The target is the C-terminal domain of glutathione S-transferase from Dirofilaria immitis.

Target sequence: NNAETSYVDMFYEGIRDLHSKYTRMIYEAYETQKDPFIKNILPQELAKLEKLLATRDNGKNFILGDKISFADYVLFEELDVQQILDPHCLEKFPLLKAFHQRLGDKPKIKEYCAKRNASKM

Starting nanobody, numbered sequentially along the chain: QVQLVESGGGLVQPGGSLRLSCAASGFPFSLEDMTWVRQAPGKGPEWIATILFRGSILYDDSTKGRFTISRDNAKNTLYLQMTSLKPEDTALYYCAKFVYLIPGSDEFSFDYRGPGTQVTVSS

Predicted structure:
């Protein structure tokens, strides 16, 4: 429906904005831009996603309600990579933090995370 | 600048197999979600599969079980292994980055796509 389409598009736009800034920092200017990204850019982008998540079901469900969708996987992976960069980045964003924990408990995602962690080293 | 170049298409008989490749350059491939899309003559584009940059894979139901998406980050290459090919799989196949599915719709959006590689399945 149109309301759900608009809502998920705002999530995609927010995730895309954050990820593009992240990849630009990593690829083009890591040495000089890592600290400004963590201090300024990352909290600003996460605040937008936190606010957006709060507008539906008080942020306590999947993005589109009771069923997991493509958007949830995209958000989960983005939050995952940002926590690798800054393990404390979600401390001020309880809905995003709970969302990441909630998705990380799903069997398919738990299996993925276990494989990823085991391949380190 | 971003470049995506597909290869591996061709003429194949029903029941056959093909492996498509998408060579990527101009962006940090290992940090990007990558997608295969196809478009048959006279039809709109059809999403096939996406492999997210951390490794999660999502498939459209119509080709699930017959098509396998994979990536090799060391070679900056995306793959689509196709098996049990049917005439209705005839299409231009292209890779794209940043594909987002729109719920309740066959529509999707992406940043960049390649020119595609033609797959023709006929006897």
């Amino acid at each position: 429906n149109n309301a759900e389409t608009s809502y998920v598009d705002m999530f995609y736009e927010g995730i895309r904005d954050l990820h593009s800034k992240y990849t630009r920092m990593i690829y083009e200017a890591y040495e000089t831009q890592k600290d400004p990204f963590i201090k300024n850019i990352l909290p600003q982008e996460l605040a937008k996603l936190e606010k957006l998540l709060a507008t539906r079901d008080n942020g306590k469900n999947f993005i589109l309600g009771d069923k997991i969708s493509f958007a949830d996987y995209v958000l989960f992976e983005e939050l995952d990579v940002q926590q690798i960069l800054d393990p404390h980045c979600l401390e001020k964003f309880p809905l995003l933090k709970a969302f990441h924990q909630r998705l990380g408990d799903k069997p398919k995602i738990k299996e993925y995370c276990a494989k990823r962690n085991a391949s380190k080293m | 600048q971003v470049q995506l170049v597909e290869s591996g298409g061709g003429l194949v008989q029903p029941g056959g197999s093909l492996r498509l490749s998408c060579a990527a350059s101009g962006f940090p491939f290992s940090l990007e979600d990558m997608t295969w899309v196809r478009q048959a003559p006279g039809k709109g584009p059809e999403w096939i599969a996406t492999i997210l940059f951390r490794g999660s894979i999502l498939y459209d139901d119509s080709t699930k079980g017959r098509f396998t998406i994979s990536r090799d980050n060391a070679k900056n290459t995306l793959y689509l292994q196709m098996t049990s090919l049917k005439p209705e799989d005839t299409a231009l196949y292209y890779c794209a980055k940043f594909v987002y599915l729109i719920p309740g719709s066959d529509e999707f959006s992406f940043d960049y796509r390649g020119p595609g590689t033609q797959v023709t399945v006929s006897s």

All structures and outcomes described here are predictions from a structural model, plausible but untested by experiment.

## F53M, G55I and F98I

Combining F53M and G55I in CDR2 with F98I in CDR3 is predicted to impair binding. In the starting design, binder F53 lies against target H19, E77 and V81, binder F98 also meets H19, and binder G55 makes a backbone hydrogen bond to target Y112. The mutant cannot be placed reliably on the target. Losing two aromatic rings near H19 or crowding the glycine site could each contribute, and the starting design remains the current lead.

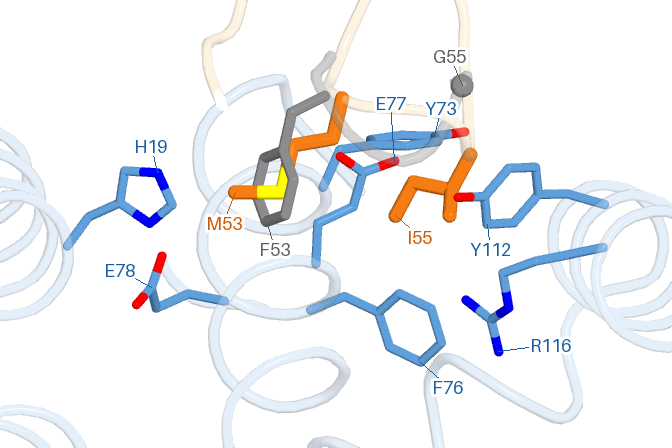
F53M and G55I overlaid on the starting pose near target H19, E77 and Y112, with old side chains in gray, new ones in orange and target residues in blue. Here and below, any dashes link polar atoms that lie close in one sampled model; some don't hold up in repeat predictions, and the text doesn't count them.

## F53P

On its own, the CDR2 mutation F53P is predicted to be severely damaging. No dependable binding mode emerges. Proline removes the ring that covers target H19, E77 and V81, and it constrains the backbone at a residue that forms a main-chain hydrogen bond with E77, so both packing and loop shape probably suffer.

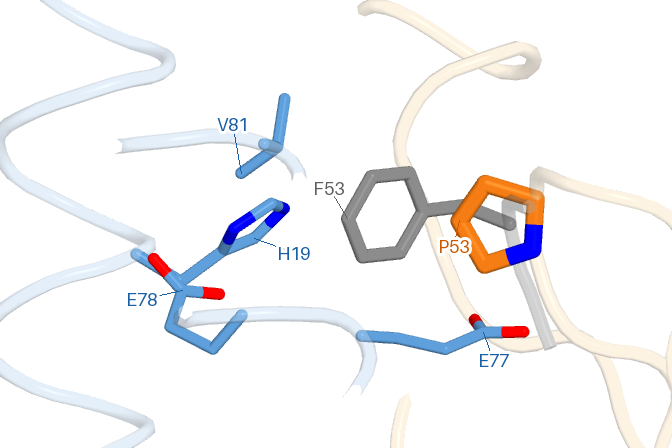
F53P overlaid on the starting pose, with target H19, E77, E78 and V81.

## E32D

Computed binding goes down with E32D in CDR1. Binder E32 only grazes target H19 and T23, and aspartate keeps its charge on a side chain one carbon shorter. The mutant nevertheless has no well-defined position on the target, a result that these faint contacts do not explain.

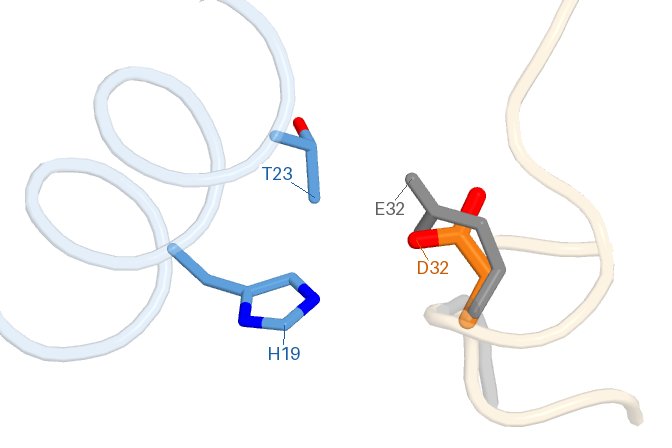
E32D superposed on the starting pose beside target H19 and T23.

## R54N and V99Y

The mutant carrying R54N in CDR2 and V99Y in CDR3 is predicted to bind much worse. Binder R54 forms a salt bridge with target D80 and lies along target E77, Y112 and R116, whereas binder V99 just brushes target F70. Asparagine lacks the charge and reach of arginine, and tyrosine may be too large for the valine site. With both changed and the mutant's placement uncertain, neither explanation can be singled out.

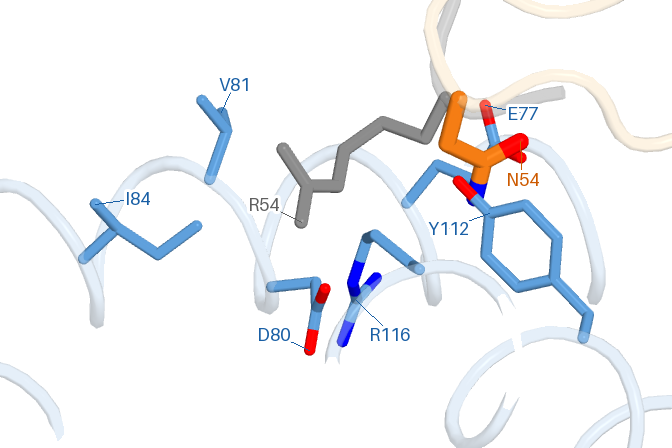
R54N laid over the starting pose, with target E77, D80, Y112 and R116.

## L52N and S56Y

Together, L52N and S56Y in CDR2 are predicted to impair binding greatly. Binder L52 rests against target Y73 and E77, and binder S56 hydrogen bonds to the same glutamate. The model finds no convincing arrangement for the mutant. A polar amide may be a poor substitute for leucine beside an aromatic ring, while tyrosine demands far more room than serine.

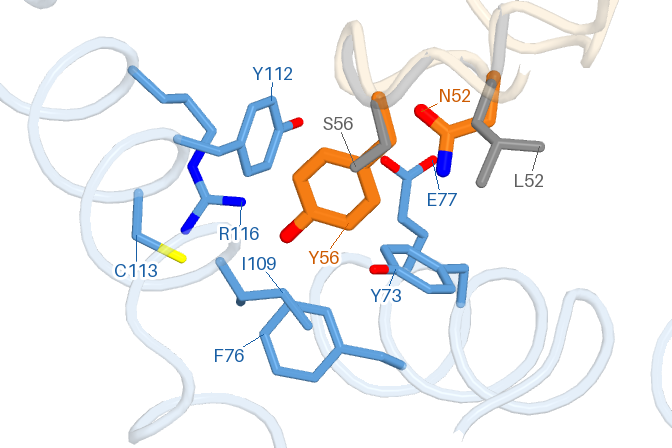
S56Y and L52N overlaid on the starting pose near target Y73, E77 and Y112.

## L52Q, R54K and P103T

Computed binding falls when L52Q and R54K in CDR2 accompany P103T in CDR3. The mutant's contacts cannot be assigned with confidence. Polar side chains replace binder L52, against target Y73, and binder P103, against target V8 and L64, plausibly weakening both nonpolar patches. Lysine keeps the positive charge but may not reproduce the geometry of arginine at target D80. The starting design is still the current lead.

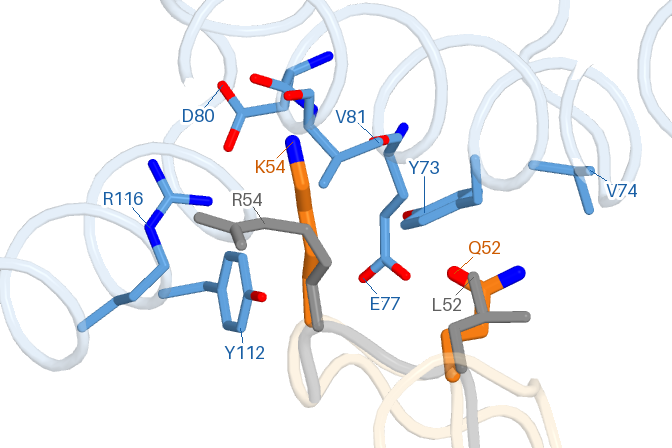
R54K and L52Q superposed on the starting pose, with target Y73, E77, D80 and R116.

## S56V

The single CDR2 mutation S56V is predicted to improve binding. Valine gives up serine's hydrogen bonds to target E77 and settles against target Y112, while binder L58 gains contact with target K108. A hydrogen bond must repay the cost of removing water from both partners, so compact nonpolar packing may be worth more here. This mutant becomes the current lead.

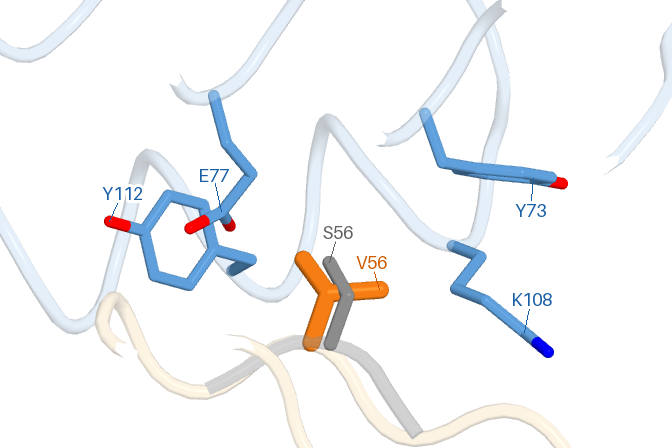
S56V with target Y73, E77, K108 and Y112.

## G55H, F98D and L101W

Adding G55H in CDR2 with F98D and L101W in CDR3 is predicted to be damaging. The mutated residues keep the partners they have in the current lead: H55 skims target E77 and Y112, D98 lies against target R16, and W101 retains both the contact with target F70 and the backbone hydrogen bond to target Y12.

Elsewhere, binder R54 loses its backbone hydrogen bond to target Y112 and binder L58 leaves target K108, although binder P103 gains target E4 and T5. The cost may lie in these indirect shifts, but no single cause is evident. The mutations are not retained.

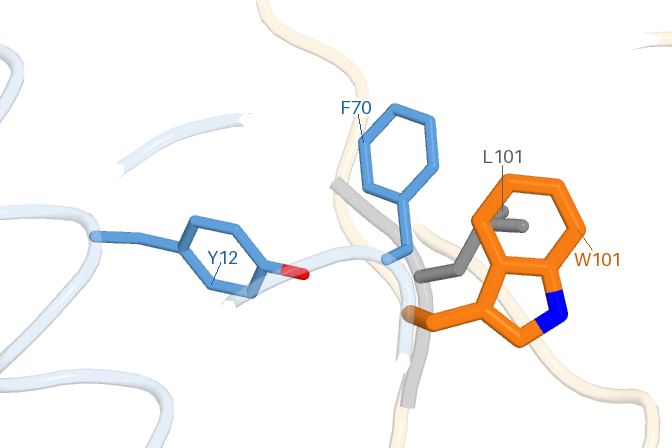
L101W beside target Y12 and F70.

## D33Q, V56G and F108L

With D33Q in CDR1, V56G in CDR2 and F108L in CDR3, computed binding goes up sharply. The new residues make little contact themselves. Q33 is at the margin of target F70 and V74, G56 gives up valine's packing against target Y112, and binder position 108 has no consistent partner before or after.

The notable change is at binder F53, which leaves target V81 and gains I15, V74 and E78. Binder R54 loses its backbone hydrogen bond to target Y112 and binder L58 loses target K108, as in the preceding mutant, so neither contact appears essential. Glycine may let CDR2 seat its phenylalanine more fully, and glutamine removes a negative charge that lay near target E77 in the starting design. The individual contributions are unresolved, and all three mutations pass into the current lead.

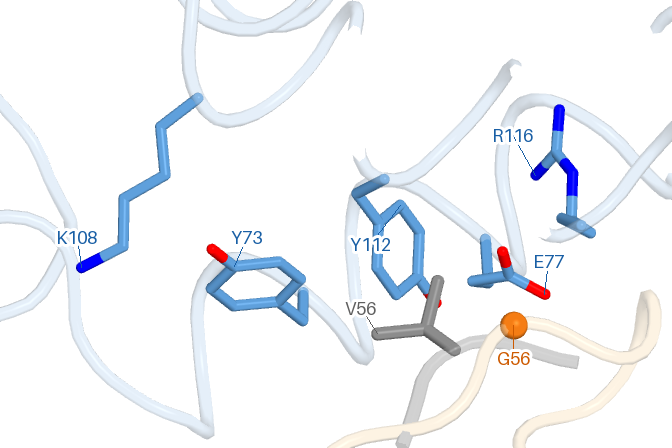
V56G with target Y73, E77, K108, Y112 and R116.

## T50L

T50L in CDR2 is predicted to impair binding severely. Leucine contacts target F70 just as threonine does, but CDR3 loses the hydrogen bond from binder Y100 to target R16 and the backbone hydrogen bond from binder L101 to target Y12. Binder R54 is also no longer near the like charge of target K120, which evidently does not compensate. The larger side chain may push CDR3 out of position, and T50 is kept.

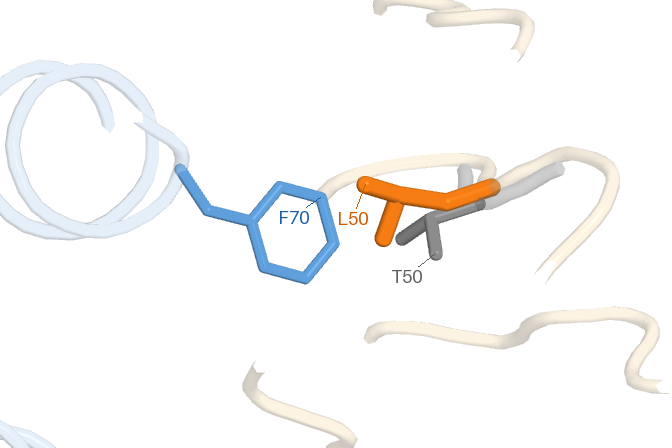
T50L next to target F70.

## F29I and E107V

The pairing of F29I in CDR1 with E107V in CDR3 is predicted to be advantageous. Neither position touches the target consistently, before or after mutation. Even so, binder L52 gains target Y112, and binder Y100 gains contact with target D9 and a hydrogen bond to target E13, while binder I102 loses target V8. The effect is presumably indirect, through loop conformation or through less negative charge on a loop facing an acidic stretch of helix. Both mutations join the current lead.

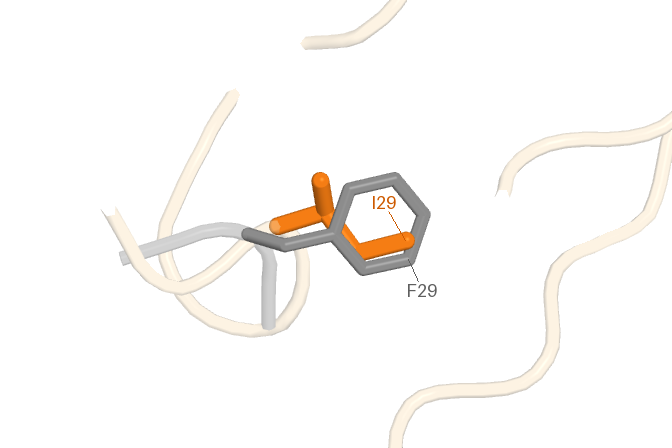
F29I, with no target residue near enough to be drawn.

## P28Y

The CDR1 mutation P28Y is predicted to be tolerated, leaving computed binding about the same. Proline and tyrosine both lean on target Y27, and the larger ring finds no additional partner, suggesting a permissive site. The current lead keeps P28.

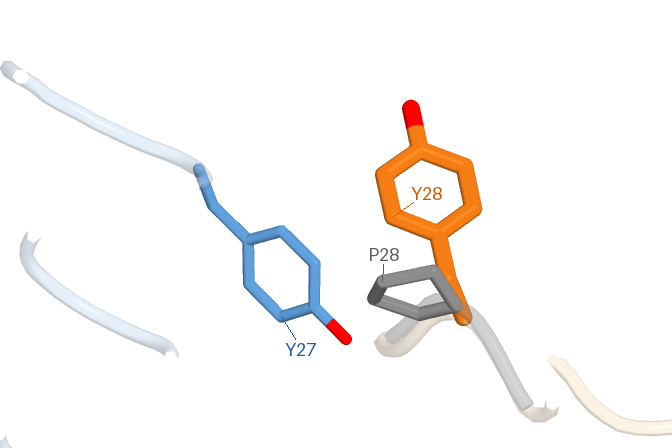
P28Y beside target Y27.

## F53M, R54K and F98L

A mutant with F53M and R54K in CDR2 and F98L in CDR3 is predicted to bind far worse. In the current lead, binder F53 sits among target I15, H19, V74, E77 and E78, and binder F98 covers target Y12, I15 and R16. Binder R54 pairs with target D80 while extending across E77, V81, I84 and R116. Each mutation preserves hydrophobicity or charge, yet no reliable complex is obtained. Shape therefore seems to matter at one or more of these sites, where flat rings and a planar guanidinium group have been lost.

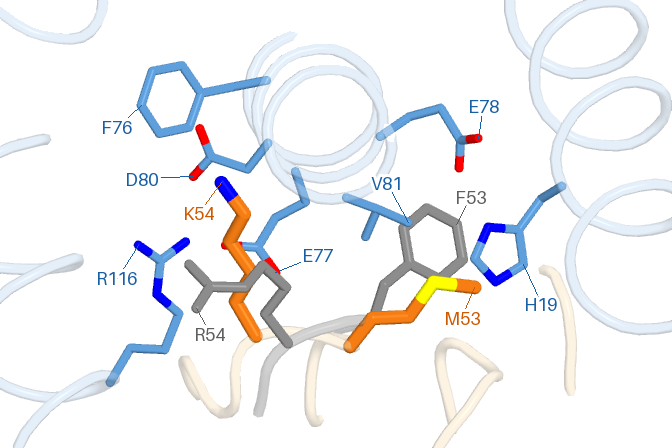
R54K and F53M overlaid on the current lead's pose, with target H19, E77, D80 and V81.

## G56D

Computed binding drops steeply with G56D in CDR2. Glycine makes only glancing contact with target E77, Y112 and R116, whereas aspartate presses against E77 and brings two negative charges together. Binder L52, V99 and Y100 lose their contacts with target Y112, F70 and D9, respectively, and only binder I102 gains one, with target T5. Since serine and valine can both be accommodated here in earlier designs, repulsion is a likelier cause than size alone. G56 stays.

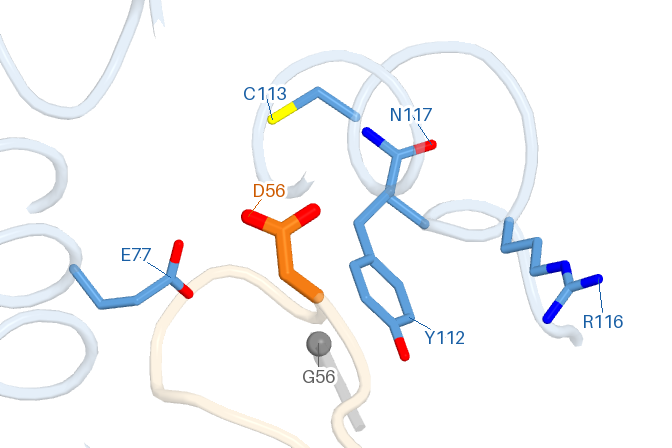
G56D among target E77, Y112, C113, R116 and N117.

## Q33M, F53P and L101P

The combination of Q33M in CDR1, F53P in CDR2 and L101P in CDR3 is predicted to impair binding. Methionine fits more closely than glutamine against target F70 and V74, but binder P53 retains only target H19 from the phenylalanine's site. Binder P101 still meets target F70 and loses the backbone hydrogen bond to target Y12, consistent with proline's lack of an amide hydrogen.

Binder L52, F98 and V99 also lose packing, while binder Y100 gains target F70 and binder I102 and P103 reach target T5. The losses around the prolines probably outweigh these gains, although Q33M is not assessed alone. The current lead is unchanged.

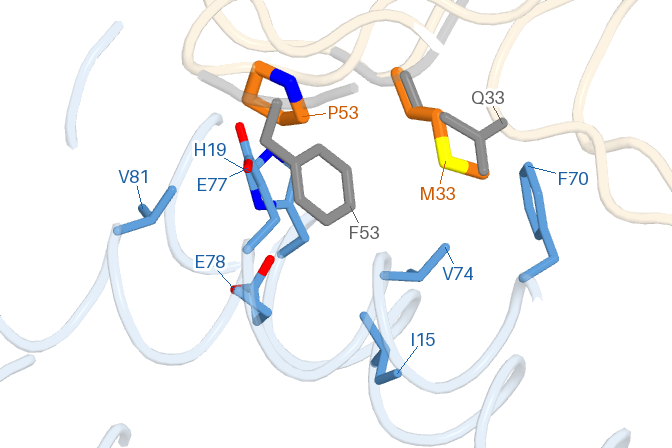
F53P and Q33M with target I15, H19, F70, V74 and E77.

## The resulting design and the target's preferences

The best design carries F29I, D33Q, S56G (by way of valine), E107V and F108L, and is predicted to bind far better than the starting nanobody, with a confidently modelled interface.

Its sequence: QVQLVESGGGLVQPGGSLRLSCAASGFPISLEQMTWVRQAPGKGPEWIATILFRGGILYDDSTKGRFTISRDNAKNTLYLQMTSLKPEDTALYYCAKFVYLIPGSDVLSFDYRGPGTQVTVSS

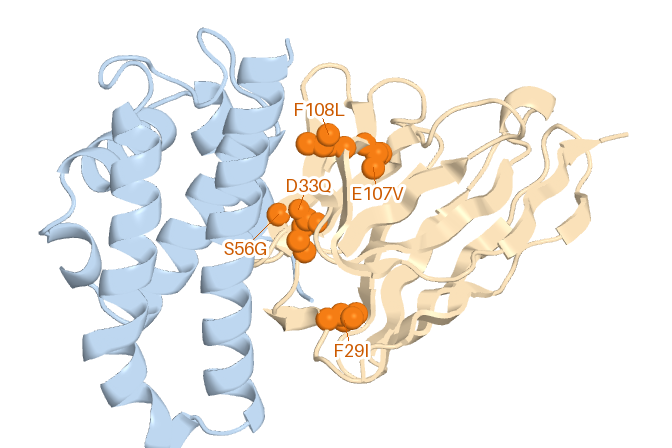
The whole final complex, with the target in pale blue, the binder in pale orange and side chains that differ from the start as orange spheres.

The predictions favor an interface carried mainly by CDR2 and CDR3. In CDR2, they favor an aromatic ring at binder position 53, between target H19 and the helix bearing V74 and E78, and arginine at 54 to pair with target D80. Leucines at binder positions 52 and 58 cover target Y73 and Y112, while binder W47, T50, L58, V99 and L101 surround target F70.

In CDR3, the favored arrangement has aromatic residues at 98 and 100 along the helix bearing target Y12, a backbone hydrogen bond from 101 to that tyrosine, and an acidic residue at 111 opposite target R16. Binder L108 also reaches target T5 and D9 in the best design. Of these preferences, only those at binder positions 50 and 53 are supported by single mutations; the others rest on combined mutations or modelled contacts.

The predictions further favor a small, uncharged residue at binder position 56 and possibly a neutral one at 33, while position 28 accepts either proline or tyrosine. They argue against a negative charge beside target E77, enlarging binder T50 to leucine, shortening binder E32 to aspartate or placing proline at 53. Even conservative replacements of binder F53, R54 and F98 are disfavored when made together.